# Tracing side-chain changes in a nanobody against an actinomycete sigma-70 domain protein

The target was an RNA polymerase sigma factor 70 region 4 type 2 domain-containing protein from Actinomycetes, with this sequence: MTPAERVAFVLHDVFAVPFDEIADIVGRTPAASRQLAASARRRVERARRSRVSRAEHDEVVRAFAAAARTGDITRLVAVLDPDVVLRSDGGGVVTAARNPIFGADKVARFLFGALNKNPNATVLEQETPDGLGFALWDEGRIIGVVTLDVAADVVTDVRMMMNPHKLSLWN

The starting binder was a 117-residue nanobody (VHH): EVQLVESGGGLVQPGRSLTLSCAASGFTVSTYTMGWYRQAPGKQRELVAAINSRGTFYADSVKGRFTISRDNAKNSIYLQMNSLRPEDTALYYCAALDNIFGIALYWGQGTQVTVSS

The two are predicted to dock like this:
């Protein structure tokens, strides 16, 4: 959440400040302030929904793996939020998607493409600060880490870390 | 018929060592990724260590303390657990994994490890 989004949300939704007053405070029009507050409400609501137990997170992540194992794009799409976002970081050293990938079909196709590009890697369960994720592992080294956000029994965000400098923390 | 039979669990004091064994029958361990999982009371199971022809993998919580190994002649894998801590208390399972996504195809019955003063 940006600072402007936080300010607008708190002032309007918590302290009942009118949008034209918020506009003066943040240096924007009342319409822009309404958009900031609406954006902040959506982010807070997504955060509440994504606050699942570790057990619930891990169950969805294992269902994701089971679906991906089939090689059937339809099954993988079924465990992804329609608005799922995938982000990857290759650090300019390893090929990664330059821009975020949006939508269940495109994300699923990207994931299968990444697996095909790394045929010798073993995908193993990996604990992460966000809960269960995956490590791409080859020849005694982690060459990628996948972390996931979960809400409502589906994956909502996928992050692929392939940047060798950042991966040193895992090796 | 595929079987995985774990042994070697027990009650030990903190700082001590145990070796777990897993004897496989009905398949050849060298052709699979083999893993050790553990499940503590009230927690989800977690992958502890894995081995295949390309090397070994360890969870961060056990790195430097646990060592997985394989004996192809005995069709077995082992987990050497050194410097045991109370948080290592769990039911430990041997598993044969699908090489693509680490999904366990076959499980053993488990062997209990309890680390307590």
């Amino acid at each position: 959440m940006t600072p402007a989004e936080r300010v607008a949300f708190v002032l309007h939704d918590v302290f009942a400040v009118p949008f034209d007053e918020i506009a003066d405070i943040v240096g924007r029009t009342p319409a822009a302030s309404r958009q900031l507050a609406a954006s902040a409400r959506r982010r807070v609501e997504r955060a509440r929904r994504s606050r699942v137990s570790r057990a619930e997170h891990d169950e969805v992540v294992r269902a994701f793996a089971a679906a991906a194992r089939t090689g059937d794009i339809t099954r993988l799409v079924a465990v992804l939020d329609p608005d799922v976002v995938l982000r990857s970081d290759g650090g300019g050293v390893v090929t990664a998607a330059r821009n975020p990938i949006f939508g269940a079909d495109k994300v699923a196709r990207f994931l299968f493409g990444a697996l095909n590009k790394n045929p010798n890697a073993t995908v193993l369960e990996q604990e992460t600060p966000d809960g269960l994720g995956f490590a791409l592992w080859d020849e005694g080294r982690i060459i990628g880490v996948v972390t996931l956000d979960v809400a409502a029994d589906v994956v909502t965000d996928v992050r692929m870390m392939m940047n060798p400098h950042k991966l040193s923390l895992w090796n | 018929e595929v079987q995985l039979v774990e042994s070697g669990g027990g009650l030990v004091q903190p700082g001590r060592s145990l070796t777990l064994s897993c004897a496989a029958s009905g398949f050849t361990v060298s052709t699979y990724t083999m893993g050790w999982y553990r499940q503590a009371p009230g927690k989800q199971r977690e992958l502890v260590a894995a081995i295949n022809s390309r090397g070994t993998f360890y969870a961060d919580s056990v790195k430097g303390r646990f060592t997985i190994s394989r004996d192809n002649a005995k069709n077995s894998i082992y987990l050497q657990m050194n410097s045991l801590r109370p948080e290592d208390t769990a039911l430990y399972y041997c598993a044969a994994l699908d090489n693509i996504f680490g999904i366990a195809l076959y499980w053993g019955q488990g062997t209990q490890v309890t680390v307590s003063s």

The site in question combined two kinds of target surface. One was helical, with small alanines (Ala65, Ala66 and Ala68) between positively charged Arg62 and Arg69. The other comprised a strand from Thr122 to Glu127, nearby Trp137, and loops that included Asn118 and Glu139.

All structures and binding outcomes described here came from computational prediction, and none was measured in an experiment. Residues are numbered sequentially along each chain, without an antibody numbering scheme, and CDR1 to CDR3 are the nanobody's variable loops. Each candidate was made from the working design, meaning the best so far, and compared with it. At first this was the starting nanobody, which could not be placed reliably on the target.

## 1. Asparagine 52 to tyrosine

The variant changing asparagine 52 to tyrosine was dropped, as it was predicted to bind the target worse. A small amide in CDR2 became a large aromatic ring. Neither version had a dependable position on the target, so contacts could not explain the loss.

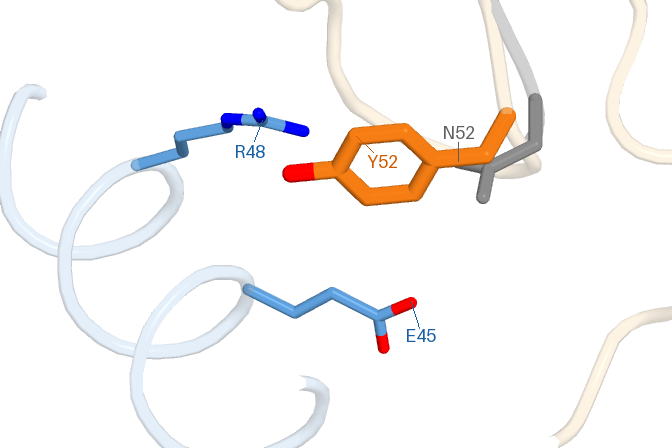
Asparagine 52 to tyrosine, with the old binder laid onto the new pose, the old side chain in gray, the new one in orange, and target Glu45 and Arg48 in blue. Throughout, dashed lines are the polar contacts of just the one model drawn; the discussion ignores those that don't recur across predictions.

## 2. Glycine 55 to aspartate

Set against the working design, the glycine 55 to aspartate variant was a weaker predicted binder. The change added a negative charge to CDR2 and removed the backbone freedom peculiar to glycine. Either might have mattered, but the placement remained too uncertain to tell.

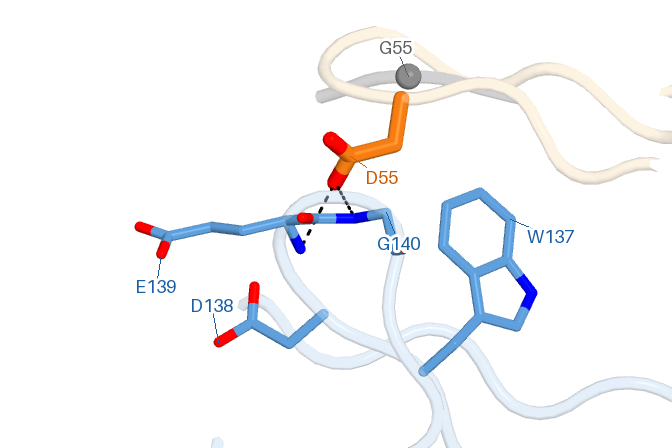
Glycine 55 to aspartate, shown with target Trp137, Asp138, Glu139 and Gly140.

## 3. Arginine 54 to aspartate

When arginine 54 was changed to aspartate, the modelled complex was weaker. A long, positive CDR2 side chain became short and negative, which would be unfavorable near acidic target residues. With no trustworthy pose for either design, that was only a possibility, and arginine stayed.

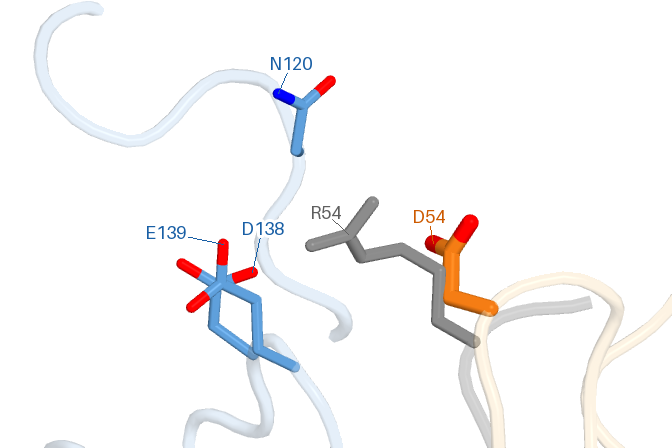
Arginine 54 to aspartate, shown with target Asn120, Asp138 and Glu139.

## 4. Glycine 55 to tryptophan and isoleucine 103 to phenylalanine

After glycine 55 was changed to tryptophan and isoleucine 103 to phenylalanine, predicted affinity was reduced. Aromatic rings can bury much surface, but adding them to CDR2 and CDR3 did not settle the nanobody on the target. The loss could not be assigned to either change alone.

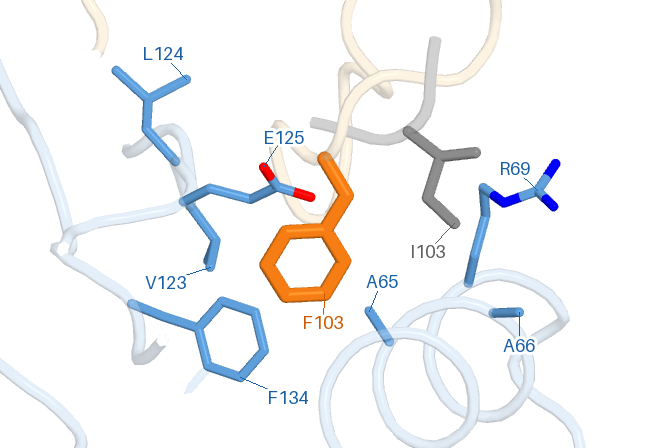
Isoleucine 103 to phenylalanine, with target residues including Ala65, Ala66, Arg69 and Phe134.

## 5. Asparagine 52 to threonine and isoleucine 103 to tyrosine

With asparagine 52 changed to threonine and isoleucine 103 to tyrosine, computed binding appeared diminished. CDR2 received a branched side chain with a hydroxyl, and CDR3 a bulky ring. The pose was again unresolved and offered no explanation, and the starting sequence remained the working design.

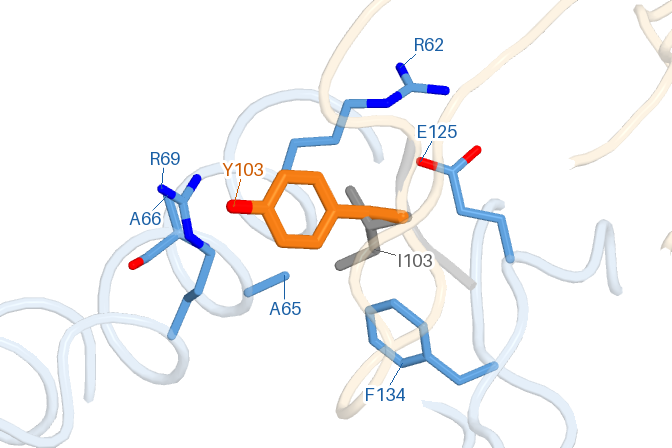
Isoleucine 103 to tyrosine, with the old binder laid onto the new pose and target residues including Arg62, Arg69 and Glu125.

## 6. Isoleucine 100 to lysine

The isoleucine 100 to lysine variant was a keeper, predicted to bind the target far better. The nanobody now took up a well-defined position. In CDR3, the Lys100 side chain hydrogen-bonded to the backbone of target Asn118 and Ala121, while its own backbone paired with that of target Val123.

Lysine carries an amino group at the end of a long, flexible arm, so it can donate hydrogen bonds to exposed carbonyl oxygens in a loop. Isoleucine's hydrocarbon side chain cannot. This plausibly anchored CDR3 alongside the target strand.

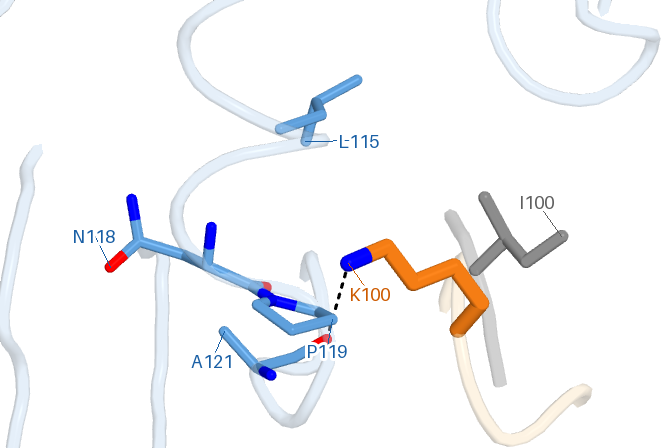
Isoleucine 100 to lysine, shown with target Leu115, Asn118, Pro119 and Ala121.

## 7. Threonine 31 to serine and phenylalanine 57 to tyrosine

Compared with the working design, the candidate changing threonine 31 to serine and phenylalanine 57 to tyrosine was a stronger predicted binder, and both changes were carried forward. Position 31, in CDR1, made no consistent contact with the target in either form.

In CDR2, Phe57 had rested against target Leu124, Trp137 and Ile142. Tyr57 kept Leu124 and Trp137, gave up Ile142, and added hydrogen bonds to target Gln126 and the backbone of Glu125. A ring tipped with a hydroxyl suits a hydrophobic patch with a polar rim. That made tyrosine the likelier contributor, although the two changes were never separated.

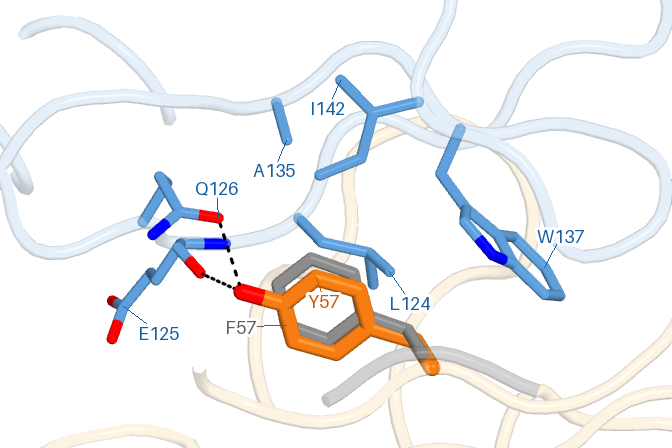
Phenylalanine 57 to tyrosine, with target residues including Leu124, Glu125, Gln126 and Trp137.

## 8. Glycine 55 to alanine and phenylalanine 101 to methionine

When glycine 55 was changed to alanine and phenylalanine 101 to methionine, the predicted complex was far weaker, and the nanobody lost its defined position. Gly55 had only grazed target Trp137 and Gly140, while Phe101 in CDR3 had nestled among target Ala68, Arg69, Leu115 and Val123.

Alanine may have crowded or strained CDR2, and flexible methionine may have filled the hollow less well than a flat ring. Either change, or both, could have been responsible.

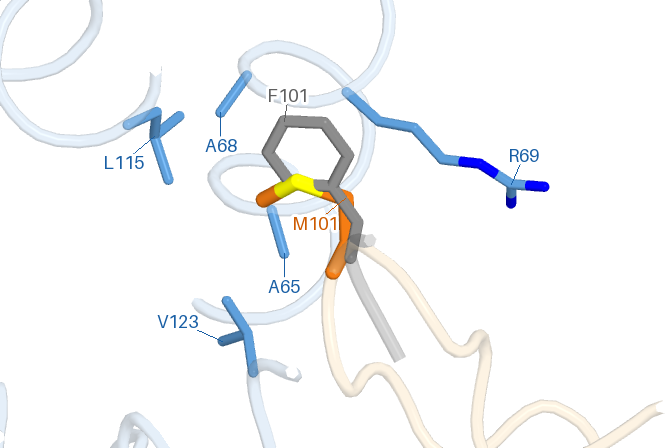
Phenylalanine 101 to methionine, shown with target Ala65, Ala68, Arg69, Leu115 and Val123.

## 9. Tyrosine 57 to leucine and leucine 105 to threonine

After tyrosine 57 was changed to leucine and leucine 105 to threonine, computed affinity fell. Leu57 lay against target Trp137 and Ile142, but lacked tyrosine's contact with Leu124 and its hydrogen bonds to Glu125 and Gln126. In CDR3, Leu105 had brushed target Arg69, whereas Thr105 found no lasting partner.

Elsewhere, binder Ala50 gained contact with target Trp137, but the framework loosened: binder Gln44 left target Ala55 and Asp58, and binder Arg45 lost its backbone hydrogen bond to target Arg62. These losses together offered a plausible explanation without singling out either change, and neither was kept.

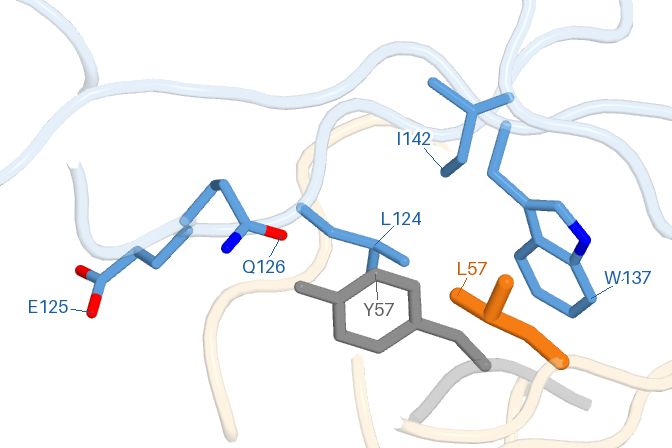
Tyrosine 57 to leucine, shown with target Leu124, Glu125, Gln126, Trp137 and Ile142.

## 10. Lysine 100 to asparagine

With lysine 100 changed to asparagine, predicted binding appeared diminished. The backbone pairing with target Val123 survived, but the hydrogen bonds to the backbone of target Asn118 and Ala121 disappeared. Asparagine can also donate hydrogen bonds, so polarity alone was apparently insufficient. The position probably needed lysine's reach, its charge, or both.

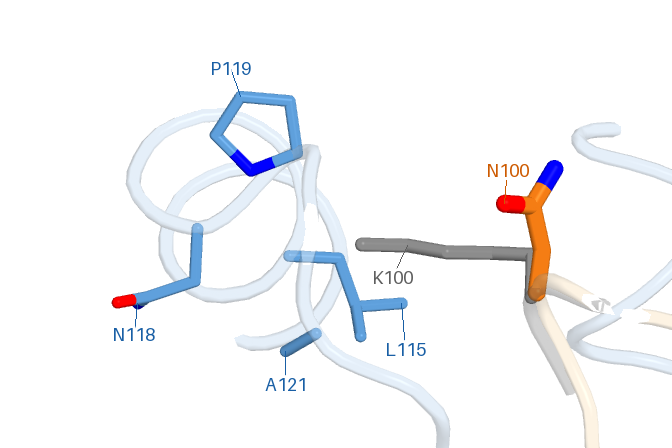
Lysine 100 to asparagine, shown with target Leu115, Asn118, Pro119 and Ala121.

## 11. Glycine 55 to valine

The glycine 55 to valine variant was discarded, with far worse predicted binding. Glycine's contact with target Trp137 and Gly140 had been marginal, yet with valine the nanobody could no longer be placed reliably.

Every candidate that replaced Gly55 had fared worse, and aspartate and valine had each done so alone. The CDR2 loop may have needed a backbone shape that favors glycine, or may have had no room for a side chain. A residue can matter while making little contact itself.

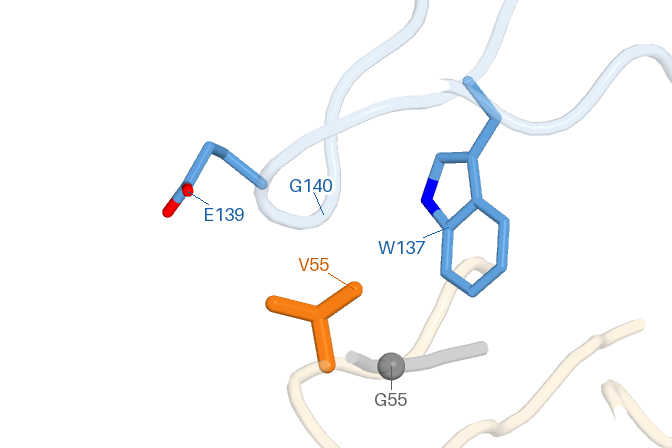
Glycine 55 to valine, shown with target Trp137, Glu139 and Gly140.

## 12. Glycine 102 to serine

Set against the working design, the glycine 102 to serine variant was modelled as a weaker binder. Gly102, in CDR3, had formed a backbone-to-backbone hydrogen bond with target Val123. Serine retained it, added hydrogen bonds to the backbone of target Val123 and Glu125, and pressed against Leu124.

The contacts therefore did not explain the result. Loop strain or the cost of stripping water from a hydroxyl might have outweighed the additions, and glycine stayed.

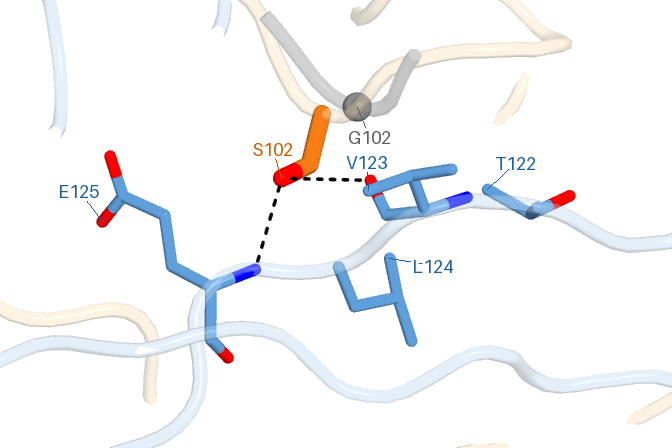
Glycine 102 to serine, shown with target Thr122, Val123, Leu124 and Glu125.

## 13. Leucine 97 to lysine

When leucine 97 was changed to lysine, the computed complex was far weaker and its arrangement became uncertain. Leu97 had made only glancing contact with target Leu124, too little to account for so large a loss. Sitting at the base of CDR3, it may have given the loop hydrophobic support that a charged side chain could not.

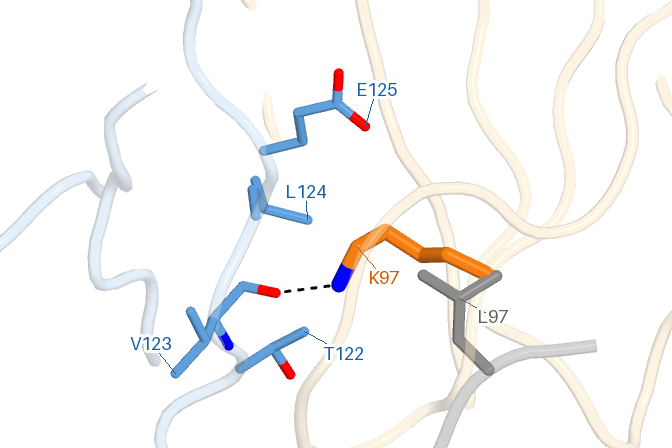
Leucine 97 to lysine, shown with target residues Thr122 through Glu125.

## 14. Leucine 105 to aspartate

After leucine 105 was changed to aspartate, predicted affinity improved, and this candidate became the working design. Leucine had merely skimmed target Arg69, whereas aspartate formed a salt bridge with it. The gain probably came from pairing a negative carboxylate with the positive tip of that arginine. Neutral threonine, tried earlier alongside another change, had not engaged it.

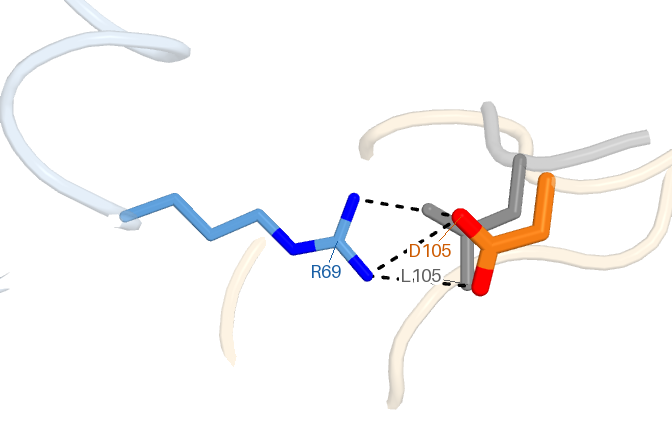
Leucine 105 to aspartate, shown with target Arg69.

## 15. Phenylalanine 101 to leucine

With phenylalanine 101 changed to leucine, modelled binding appeared greatly diminished. Leucine still met target Arg69 and Leu115, but no longer reached Ala68 or Val123. Hydrogen bonds were also lost from binder Thr56 to target Trp137, from binder Tyr57 to target Glu125, and from binder Lys100 to target Leu115. A new salt bridge between binder Arg45 and target Glu125 did not compensate.

The phenylalanine ring seemed to span the gap between the target's helix and strand, steadying the wider interface. The earlier methionine candidate was consistent with this reading, though it had also altered Gly55.

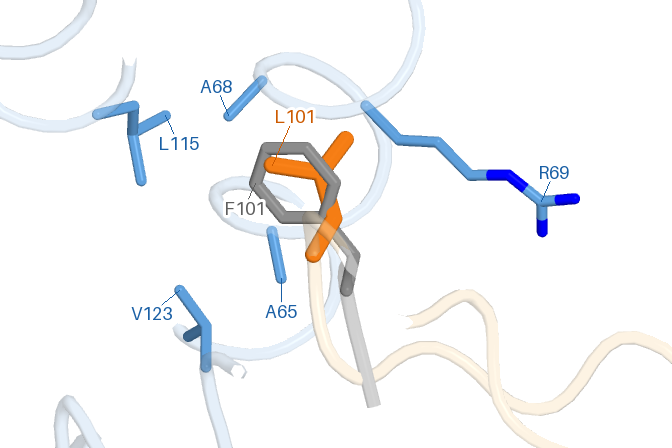
Phenylalanine 101 to leucine, shown with target Ala65, Ala68, Arg69, Leu115 and Val123.

## The resulting design

The best design overall was candidate 14, which changed threonine 31 to serine, phenylalanine 57 to tyrosine, isoleucine 100 to lysine and leucine 105 to aspartate relative to the start. It had a confidently modelled interface and was predicted to bind far better than the starting nanobody.

Its sequence was: EVQLVESGGGLVQPGRSLTLSCAASGFTVSSYTMGWYRQAPGKQRELVAAINSRGTYYADSVKGRFTISRDNAKNSIYLQMNSLRPEDTALYYCAALDNKFGIADYWGQGTQVTVSS

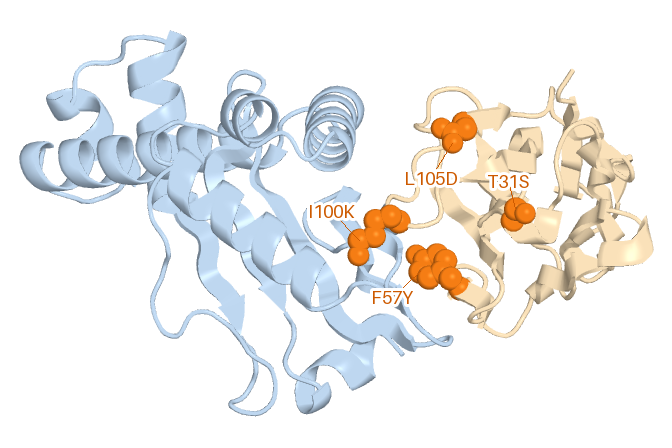
The whole final complex, with the target in pale blue, the binder in pale orange and the side chains that differ from the start as orange spheres.

## What this target wants from a binder

The predictions favored a CDR3 that paired with the backbone of target Val123 through binder positions 100 and 102. They preferred a long, positive hydrogen-bond donor at 100, an aromatic ring at 101 and glycine at 102. Binder Ile103 covered target Ala65 and Ala66, while the acidic side chains of binder Asp98 and Asp105 formed salt bridges with target Arg69.

In CDR2, the predictions favored tyrosine at 57, combining ring contact on target Leu124 and Trp137 with hydrogen bonds at the edge of that patch. They also favored a positive residue at 54, where arginine ended up in salt bridges with target Asp138 and Glu139, a likely reason that aspartate had fared worse.

The predictions argued against giving binder Gly55 or Gly102 a side chain, shortening Lys100, removing the ring of Phe101, or putting lysine in place of Leu97. Candidates with larger aromatic residues at 52 or 103 also lost ground, although 103 was never changed alone.